The site addressed here, on a cyclic nucleotide-binding domain-containing protein from Cyanobacteriota, poses a problem of mixed chemistry. Its largely helical surface sets aliphatic and aromatic side chains beside a glutamate, a glutamine and an arginine, so a binder must cover nonpolar groups without leaving polar ones buried and unpaired. All structures and binding changes described below come from computation, and none has been checked by experiment.

Target sequence: MLEPAETVKIFQKQPTIKKFSSGQTIFTDGEVGDCMYGILSGEVELYVDGKVVETIHAGDVFGMGALVVPEQTRASTAIAKTDSELAILDRRGFLFAVQETPMFALLVMRSYSERLRTLKRSI

Starting nanobody (VHH) sequence: QVQLQESGGGLVQAGGSLRLSCKASGITFSNIIMTWYRQAPGKERELVALIAVRGYAATVDSVKGRFTISRDNVQNTVYLEMNNLKPEDTAVYYCNAQDYLRLVDYWGQGTQVTVSS

A model of the two together, with the target as the first chain:
């Protein structure tokens, strides 16, 4: 079955893949965001108030919140934990992927659901 | 029961063409993403092409412009047209059906494609 990150890459009309070195900032809490990311290789940590709140692994996605909330702002700081290769999908590409295959939306929701379950167990 | 049957593989010289077919049965085609994967000896299985429910078709960069995926919903069949074949395309090609309602996928048994120099 396709992983969420592979789906992001496939639905790019123009290939947009960026490499990040370990420790490099991908985006900062509070900034305006216009894209989401799929992790093709590496790992990414999400920070809130200077604390790691999530670690996201290769095959998964992040950054969708800025595409769906009215403020279009990031709710966390994303930093590459390891050297990482990320596929990028802007708002138009996200809507196109959802329109072409509803499974894309289900994969994103599953990713969020699994991460939410993990967070609930850690409190 | 779900069944996927690939056909159309074989031996071809470099620069040649092949058309792979994958016939699906026991599956509601309207809810299914069809994909082609390939696996070369000693390598991991890799995605080649995808065709989405509404007809969006995409291929990976290594075969872009040479391979075309299409589907025939009347015959429940997916095709992979492979042109300008290279020795690097030598692999077993697998058809895959992803059922997003059941969150499960199905695999064919594969068809060998061999491209000689």
């Amino acid at each position: 079955m396709l992983e969420p990150a592979e789906t992001v890459k496939i639905f790019q009309k123009q290939p947009t893949i960026k490499k990040f070195s370990s420790g490099q900032t991908i985006f900062t809490d509070g900034e305006v965001g216009d894209c989401m990311y799929g992790i093709l290789s590496g790992e990414v940590e999400l920070y809130v108030d200077g604390k790691v709140v999530e670690t996201i692994h290769a095959g998964d996605v992040f950054g969708m919140g800025a595409l769906v909330v009215p403020e279009q702002t990031r709710a966390s700081t994303a930093i590459a934990k390891t050297d990482s290769e990320l596929a990028i999908l802007d708002r138009r590409g996200f809507l196109f992927a959802v329109q072409e295959t509803p499974m894309f939306a289900l994969l994103v929701m599953r990713s969020y659901s699994e991460r939410l379950r993990t967070l609930k167990r850690s409190i | 029961q779900v069944q996927l049957q690939e056909s159309g593989g074989g031996l071809v010289q470099a620069g040649g063409s092949l058309r792979l077919s994958c016939k699906a049965s026991g599956i509601t085609f309207s809810n299914i993403i069809m994909t082609w994967y390939r696996q070369a000896p000693g390598k991991e299985r890799e995605l080649v092409a995808l065709i989405a429910v509404r007809g969006y078709a995409a291929t990976v960069d290594s075969v872009k412009g040479r391979f075309t995926i299409s589907r025939d919903n009347v015959q429940n069949t997916v095709y992979l047209e492979m042109n300008n074949l290279k020795p690097e395309d030598t692999a077993v090609y697998y058809c895959n059906a992803q059922d997003y309602l059941r969150l499960v996928d199905y695999w064919g048994q594969g068809t060998q494609v061999t491209v000689s120099s």

Numbering runs sequentially along each chain and follows no antibody scheme. In the starting model, binder Ile33 in CDR1 meets target Thr101 and Met103, while framework Leu47 covers target Leu2 and Ile10. CDR2 faces target Ile10, Phe11, Phe96 and Glu100, and CDR3 reaches target Met1, Leu2, Pro102, Met103 and Leu106. Each mutant is made from, and compared with, the running best, initially this design.

## Mutant 1: position 50

Leu50→Phe is predicted to be neutral. In CDR2, leucine only grazes target Leu2 and Ile10, whereas phenylalanine rests against both and reaches Phe11. The extra nonpolar contact brings no evident advantage, and leucine is kept.

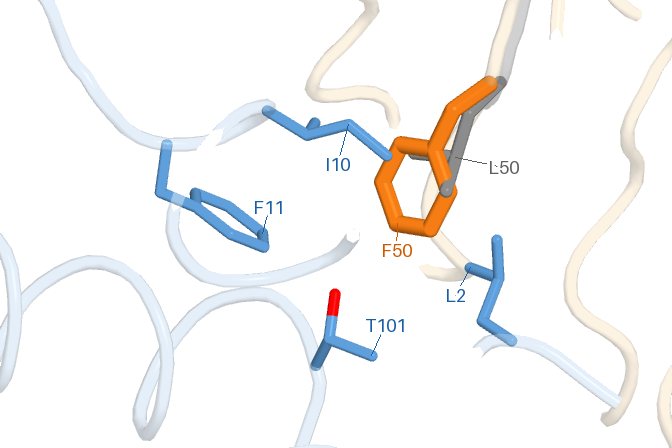
Leu50→Phe beside target Leu2, Ile10, Phe11 and Thr101, with the old side chain gray, the new one orange and target residues blue. These views use one predicted model apiece and draw its polar contacts as dashes; some don't hold up in repeat predictions, and the text doesn't count them.

## Mutant 2: positions 35 and 56

Computed binding goes down with Thr35→Lys/Tyr56→Gln, and the pair is dropped. Binder Thr35 has no stable target contact, while Tyr56 lies against target Phe11, Phe96 and Glu100. The mutant cannot be placed reliably on the target. Losing the aromatic ring is a plausible cause, but the new lysine charge may also contribute.

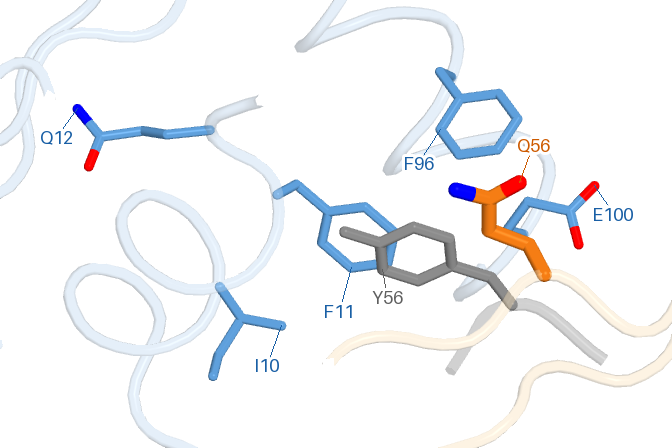
Tyr56→Gln with target Ile10, Phe11, Phe96 and Glu100.

## Mutant 3: position 50

Leu50→Gln is expected to reduce affinity and is not retained. Leucine's light contact with target Leu2 and Ile10 gives way to an uncertain binding mode. Since phenylalanine is tolerated, the likely difficulty is a polar amide in nonpolar surroundings.

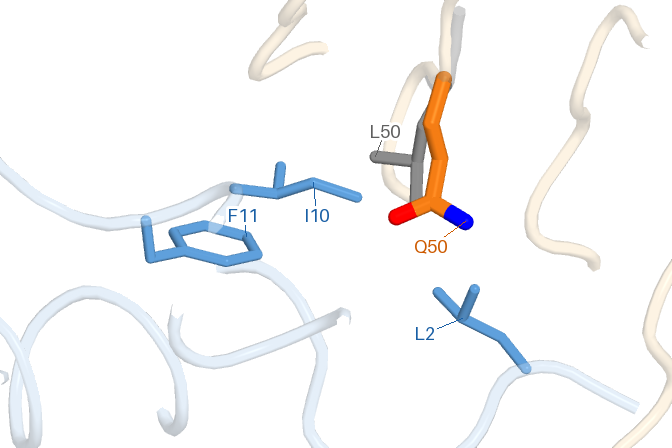
Leu50→Gln near target Leu2, Ile10 and Phe11.

## Mutant 4: position 100

Tyr100→Phe is computed to be unfavorable, leaving the starting design as the running best. This CDR3 tyrosine covers target Pro102, Met103 and Leu106, and without its hydroxyl no dependable complex emerges. The hydroxyl has no modelled hydrogen bond to the target, so the contacts do not explain the loss.

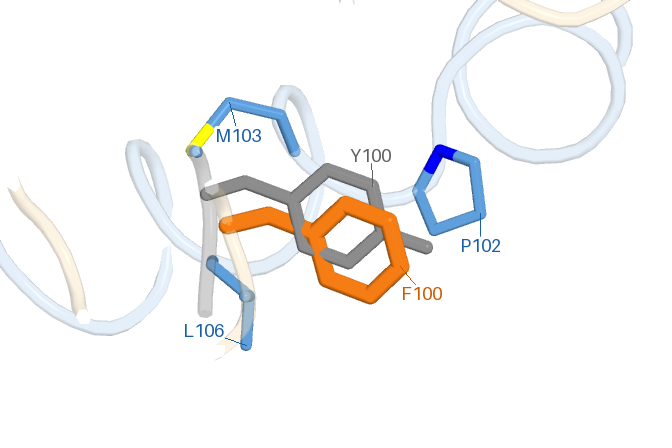
Tyr100→Phe with target Pro102, Met103 and Leu106.

## Mutant 5: position 52

Ala52→Gly is predicted to be strongly beneficial and gives a new running best. Alanine presses against target Glu100, which glycine hardly reaches. Neighboring binder Val53 now contacts Glu100 and forms a main-chain hydrogen bond with its backbone, and binder Leu50 gains target Phe11. Binder Gln98 loses its packing against target Met1 and Leu2. Removing the methyl group probably lets CDR2 settle closer, through added room or backbone freedom.

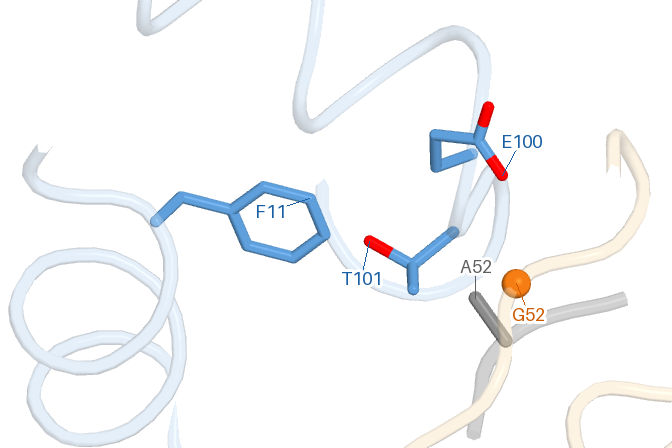
Ala52→Gly beside target Phe11, Glu100 and Thr101.

## Mutant 6: position 50

With Leu50→Trp, predicted binding is essentially unchanged. Leucine at this stage contacts target Phe11 and Thr101, and the indole adds Leu2, Ile10 and Glu100. However, binder Val53 leaves target Pro102 and binder Ala58 leaves target Ile10. Gains and losses may cancel, and leucine stays.

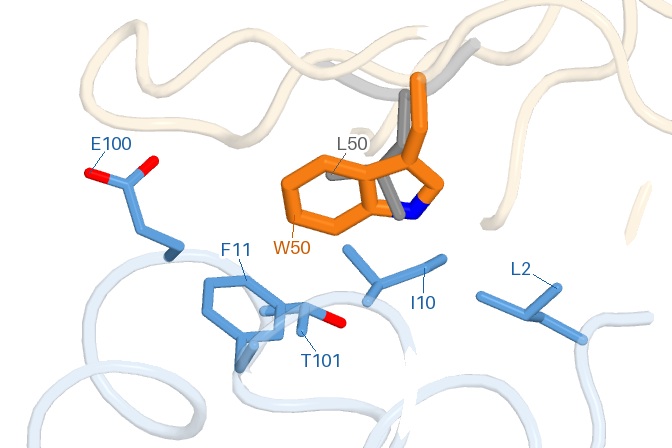
Leu50→Trp among target Leu2, Ile10, Phe11, Glu100 and Thr101.

## Mutant 7: positions 33 and 53

Computed binding goes up sharply with Ile33→Ala/Val53→Ile, and both replacements are carried forward. The smaller residue 33 still touches target Thr101. Binder Ile53 preserves the backbone hydrogen bond and the contacts with target Glu100 and Pro102, and extends to Gln99. Elsewhere, binder Leu50 gains target Ile10 and binder Gln98 gains target Met103. Trimming one side chain while lengthening another may improve the fit, although their contributions cannot be separated.

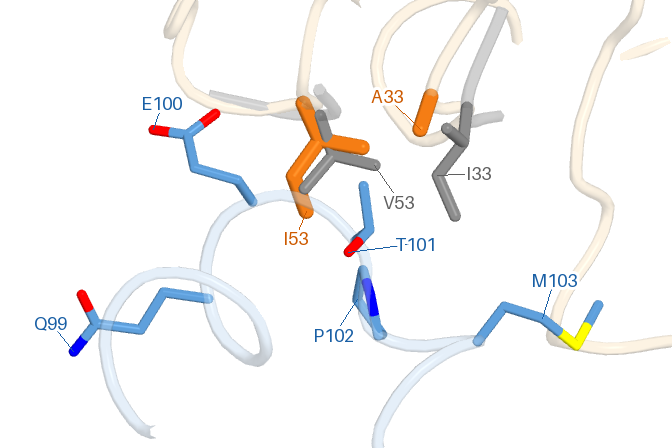
Ile33→Ala/Val53→Ile along target Gln99 to Met103.

## Mutant 8: positions 33 and 58

Ala33→Gly/Ala58→Val is predicted to be deleterious and is set aside. Glycine loses the contact with target Thr101, while valine meets target Ile10 as alanine does. Binder Leu47 also parts from target Leu2, and binder Leu50 from target Ile10 and Phe11. Either the missing methyl or the bulkier branched residue could unsettle this nonpolar cluster.

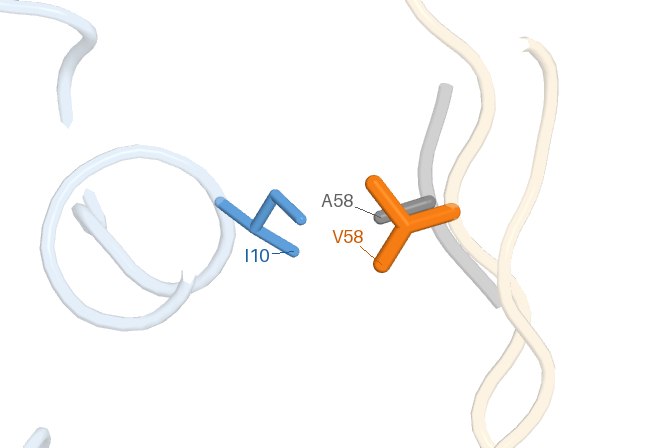
Ala58→Val next to target Ile10.

## Mutant 9: positions 54 and 100

Arg54→Phe/Tyr100→Ala is expected to enhance affinity and becomes the running best. Like arginine, binder Phe54 lies against target Gln99 and Glu100 and hydrogen-bonds to the latter through its backbone. Binder Ala100 keeps the tyrosine's contacts with target Pro102 and Met103, so a ring appears dispensable there in this background. With the partners unchanged, the gain is unexplained and cannot be assigned to either replacement.

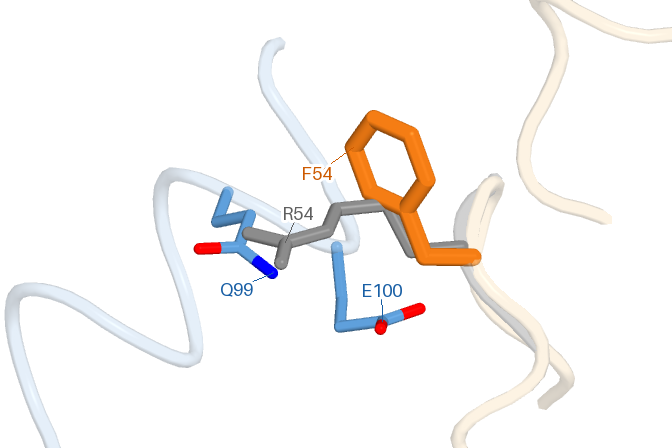
Arg54→Phe beside target Gln99 and Glu100.

## Mutant 10: position 56

Tyr56→Phe leaves predicted binding about the same, and tyrosine is retained. The hydroxyl's hydrogen bond to the backbone of target Ile10 disappears. The ring still meets target Phe11, Phe96 and Glu100, and the main-chain bond to Glu100 persists, suggesting that these interactions matter more than the hydroxyl.

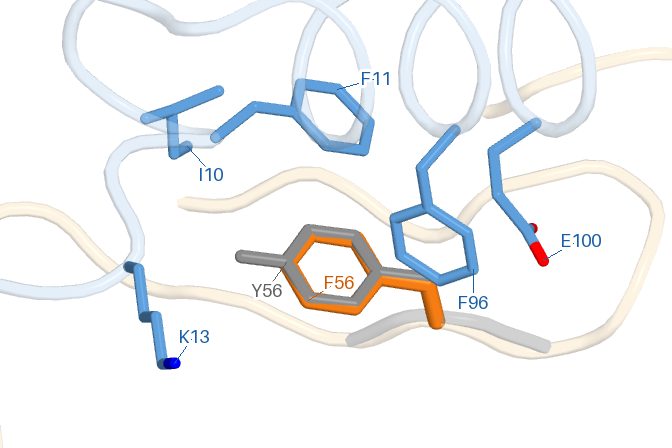
Tyr56→Phe with target Ile10, Phe11, Phe96 and Glu100.

## Mutant 11: position 103

Leu103→Met in CDR3 is computed to be neutral and is not adopted. Both side chains contact target Leu106, and methionine also reaches Arg110. That small addition may be offset by the cost of ordering a more flexible chain.

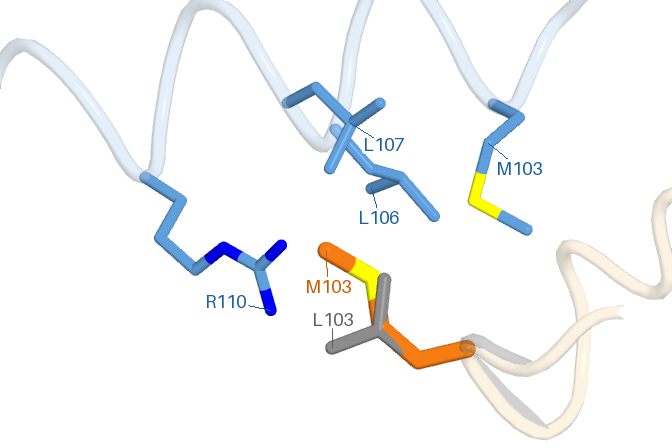
Binder Leu103→Met near target Met103, Leu106, Leu107 and Arg110.

## Mutant 12: positions 52 and 56

Predicted binding is greatly reduced by Gly52→Tyr/Tyr56→Phe, so the running best stands. Where glycine only brushes target Glu100, tyrosine contacts Phe11, Glu100 and Thr101. Binder Ala33 loses target Thr101, however, and binder Leu47 loses target Leu2 and Ile10. Binder Phe56 again keeps the ring contacts without the bond to Ile10. Because that replacement alone is predicted to be neutral, Tyr52 is the likely cause, perhaps wedging the surfaces apart.

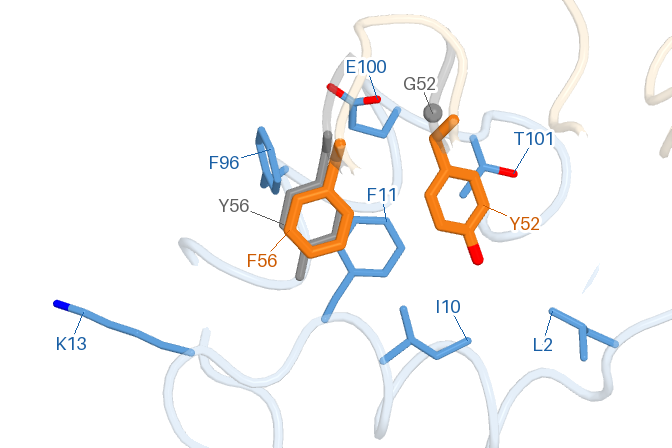
Gly52→Tyr/Tyr56→Phe among target Leu2, Ile10, Phe11, Phe96, Glu100 and Thr101.

## Mutant 13: positions 55 and 56

Gly55→Ile/Tyr56→Asp is computed to be highly unfavorable and is discarded. Both positions lose their backbone hydrogen bonds to target Glu100, which isoleucine scarcely contacts. Aspartate remains against target Phe96 and Glu100 but gives up Phe11 and the bond to Ile10, and it places a negative charge near the glutamate. Charge repulsion and distortion of the loop could both contribute.

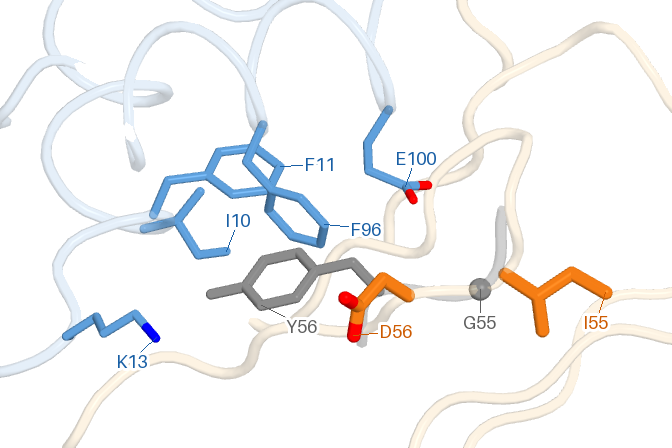
Gly55→Ile/Tyr56→Asp with target Ile10, Phe11, Phe96 and Glu100.

## Mutant 14: position 52

With Gly52→Ser, computed binding goes down, and glycine stays. Serine makes fuller contact with target Glu100 and hydrogen-bonds to it. In exchange, binder Ile53 loses its packing and one backbone hydrogen bond to that glutamate, and binder Ala33 loses target Thr101. As with alanine, even a small side chain seems to obstruct the loop's approach.

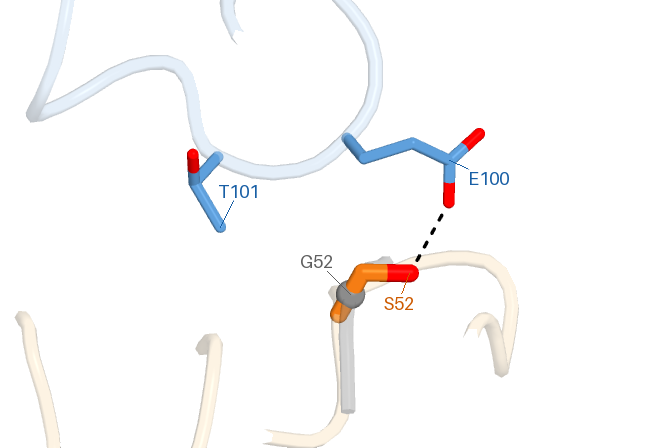
Gly52→Ser beside target Glu100 and Thr101.

## Mutant 15: position 54

Phe54→Leu is expected to have little effect on affinity, and phenylalanine is kept. Leucine no longer reaches target Gln99 but retains the contact and backbone hydrogen bond with Glu100. Neither the aromatic ring nor the Gln99 contact appears essential.

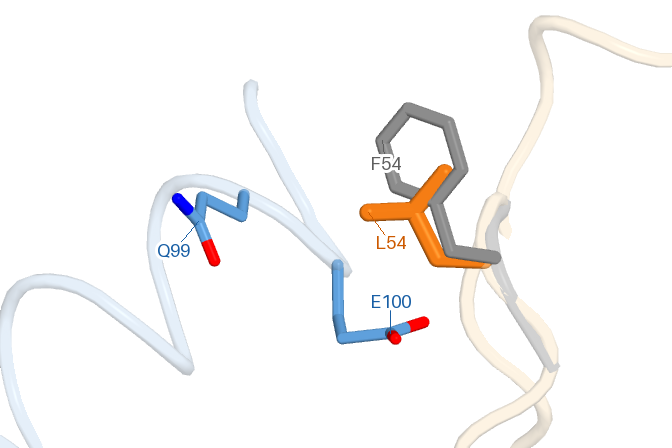
Phe54→Leu near target Gln99 and Glu100.

## Mutant 16: position 99

Asp99→Asn is predicted to be neutral and is not carried forward. Either CDR3 residue only skims target Met103, consistent with this charge contributing little at the interface.

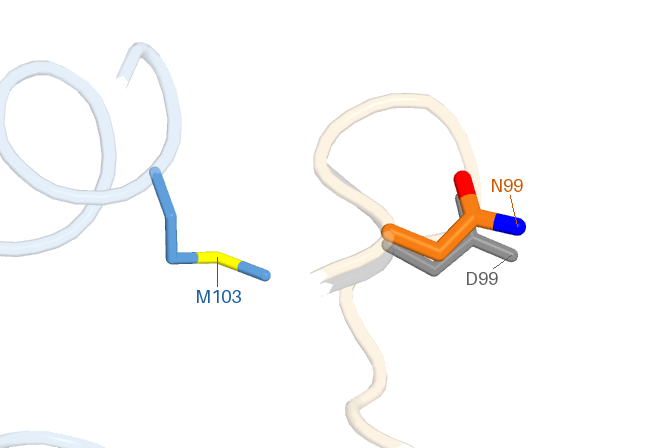
Asp99→Asn with target Met103.

## Overall best design

Mutant 9 is the overall best. It carries Ile33→Ala/Ala52→Gly/Val53→Ile/Arg54→Phe/Tyr100→Ala, its predicted binding is greatly improved over the start, and its interface is modelled with confidence.

Final sequence: QVQLQESGGGLVQAGGSLRLSCKASGITFSNIAMTWYRQAPGKERELVALIGIFGYAATVDSVKGRFTISRDNVQNTVYLEMNNLKPEDTAVYYCNAQDALRLVDYWGQGTQVTVSS

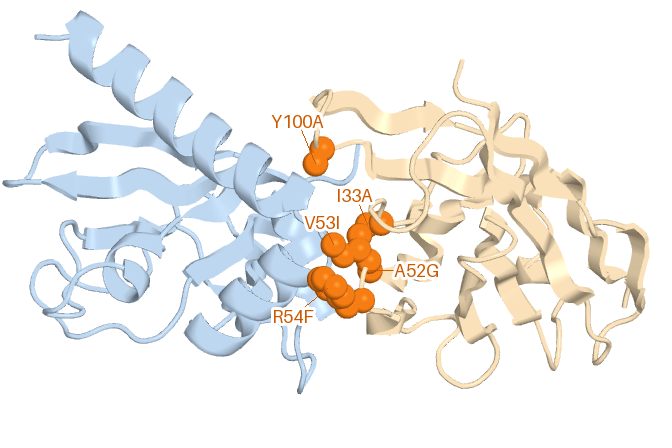
The final complex, with the target pale blue, the binder pale orange and side chains that differ from the start as orange spheres.

## What the predictions favor

The predictions favor a CDR2 loop that fits closely around target Glu100 and hydrogen-bonds to it through the backbone of binder residues 53 to 56. Glycine is preferred at 52, and the best design also keeps it at 55. Isoleucine at 53 does well together with alanine at 33, while 54 accepts phenylalanine or leucine. Position 56 favors an aromatic ring against target Phe11 and Phe96, with the hydroxyl optional.

Around this core, nonpolar binder Leu47, Leu50 and Ala58 cover the patch formed by target Leu2, Ile10 and Phe11. In CDR3, Gln98, Ala100 and Leu103 meet target Pro102, Met103 and Leu106, and binder Asp105 bonds to the backbone of target Met1.

The predictions argue against a side chain at binder position 52, a polar amide at 50 and, in the starting background, phenylalanine at 100. On the less certain evidence of paired replacements, they also disfavor glutamine or aspartate at 56, and glycine at 33 combined with valine at 58. Added contacts offer no predicted benefit when they displace existing ones.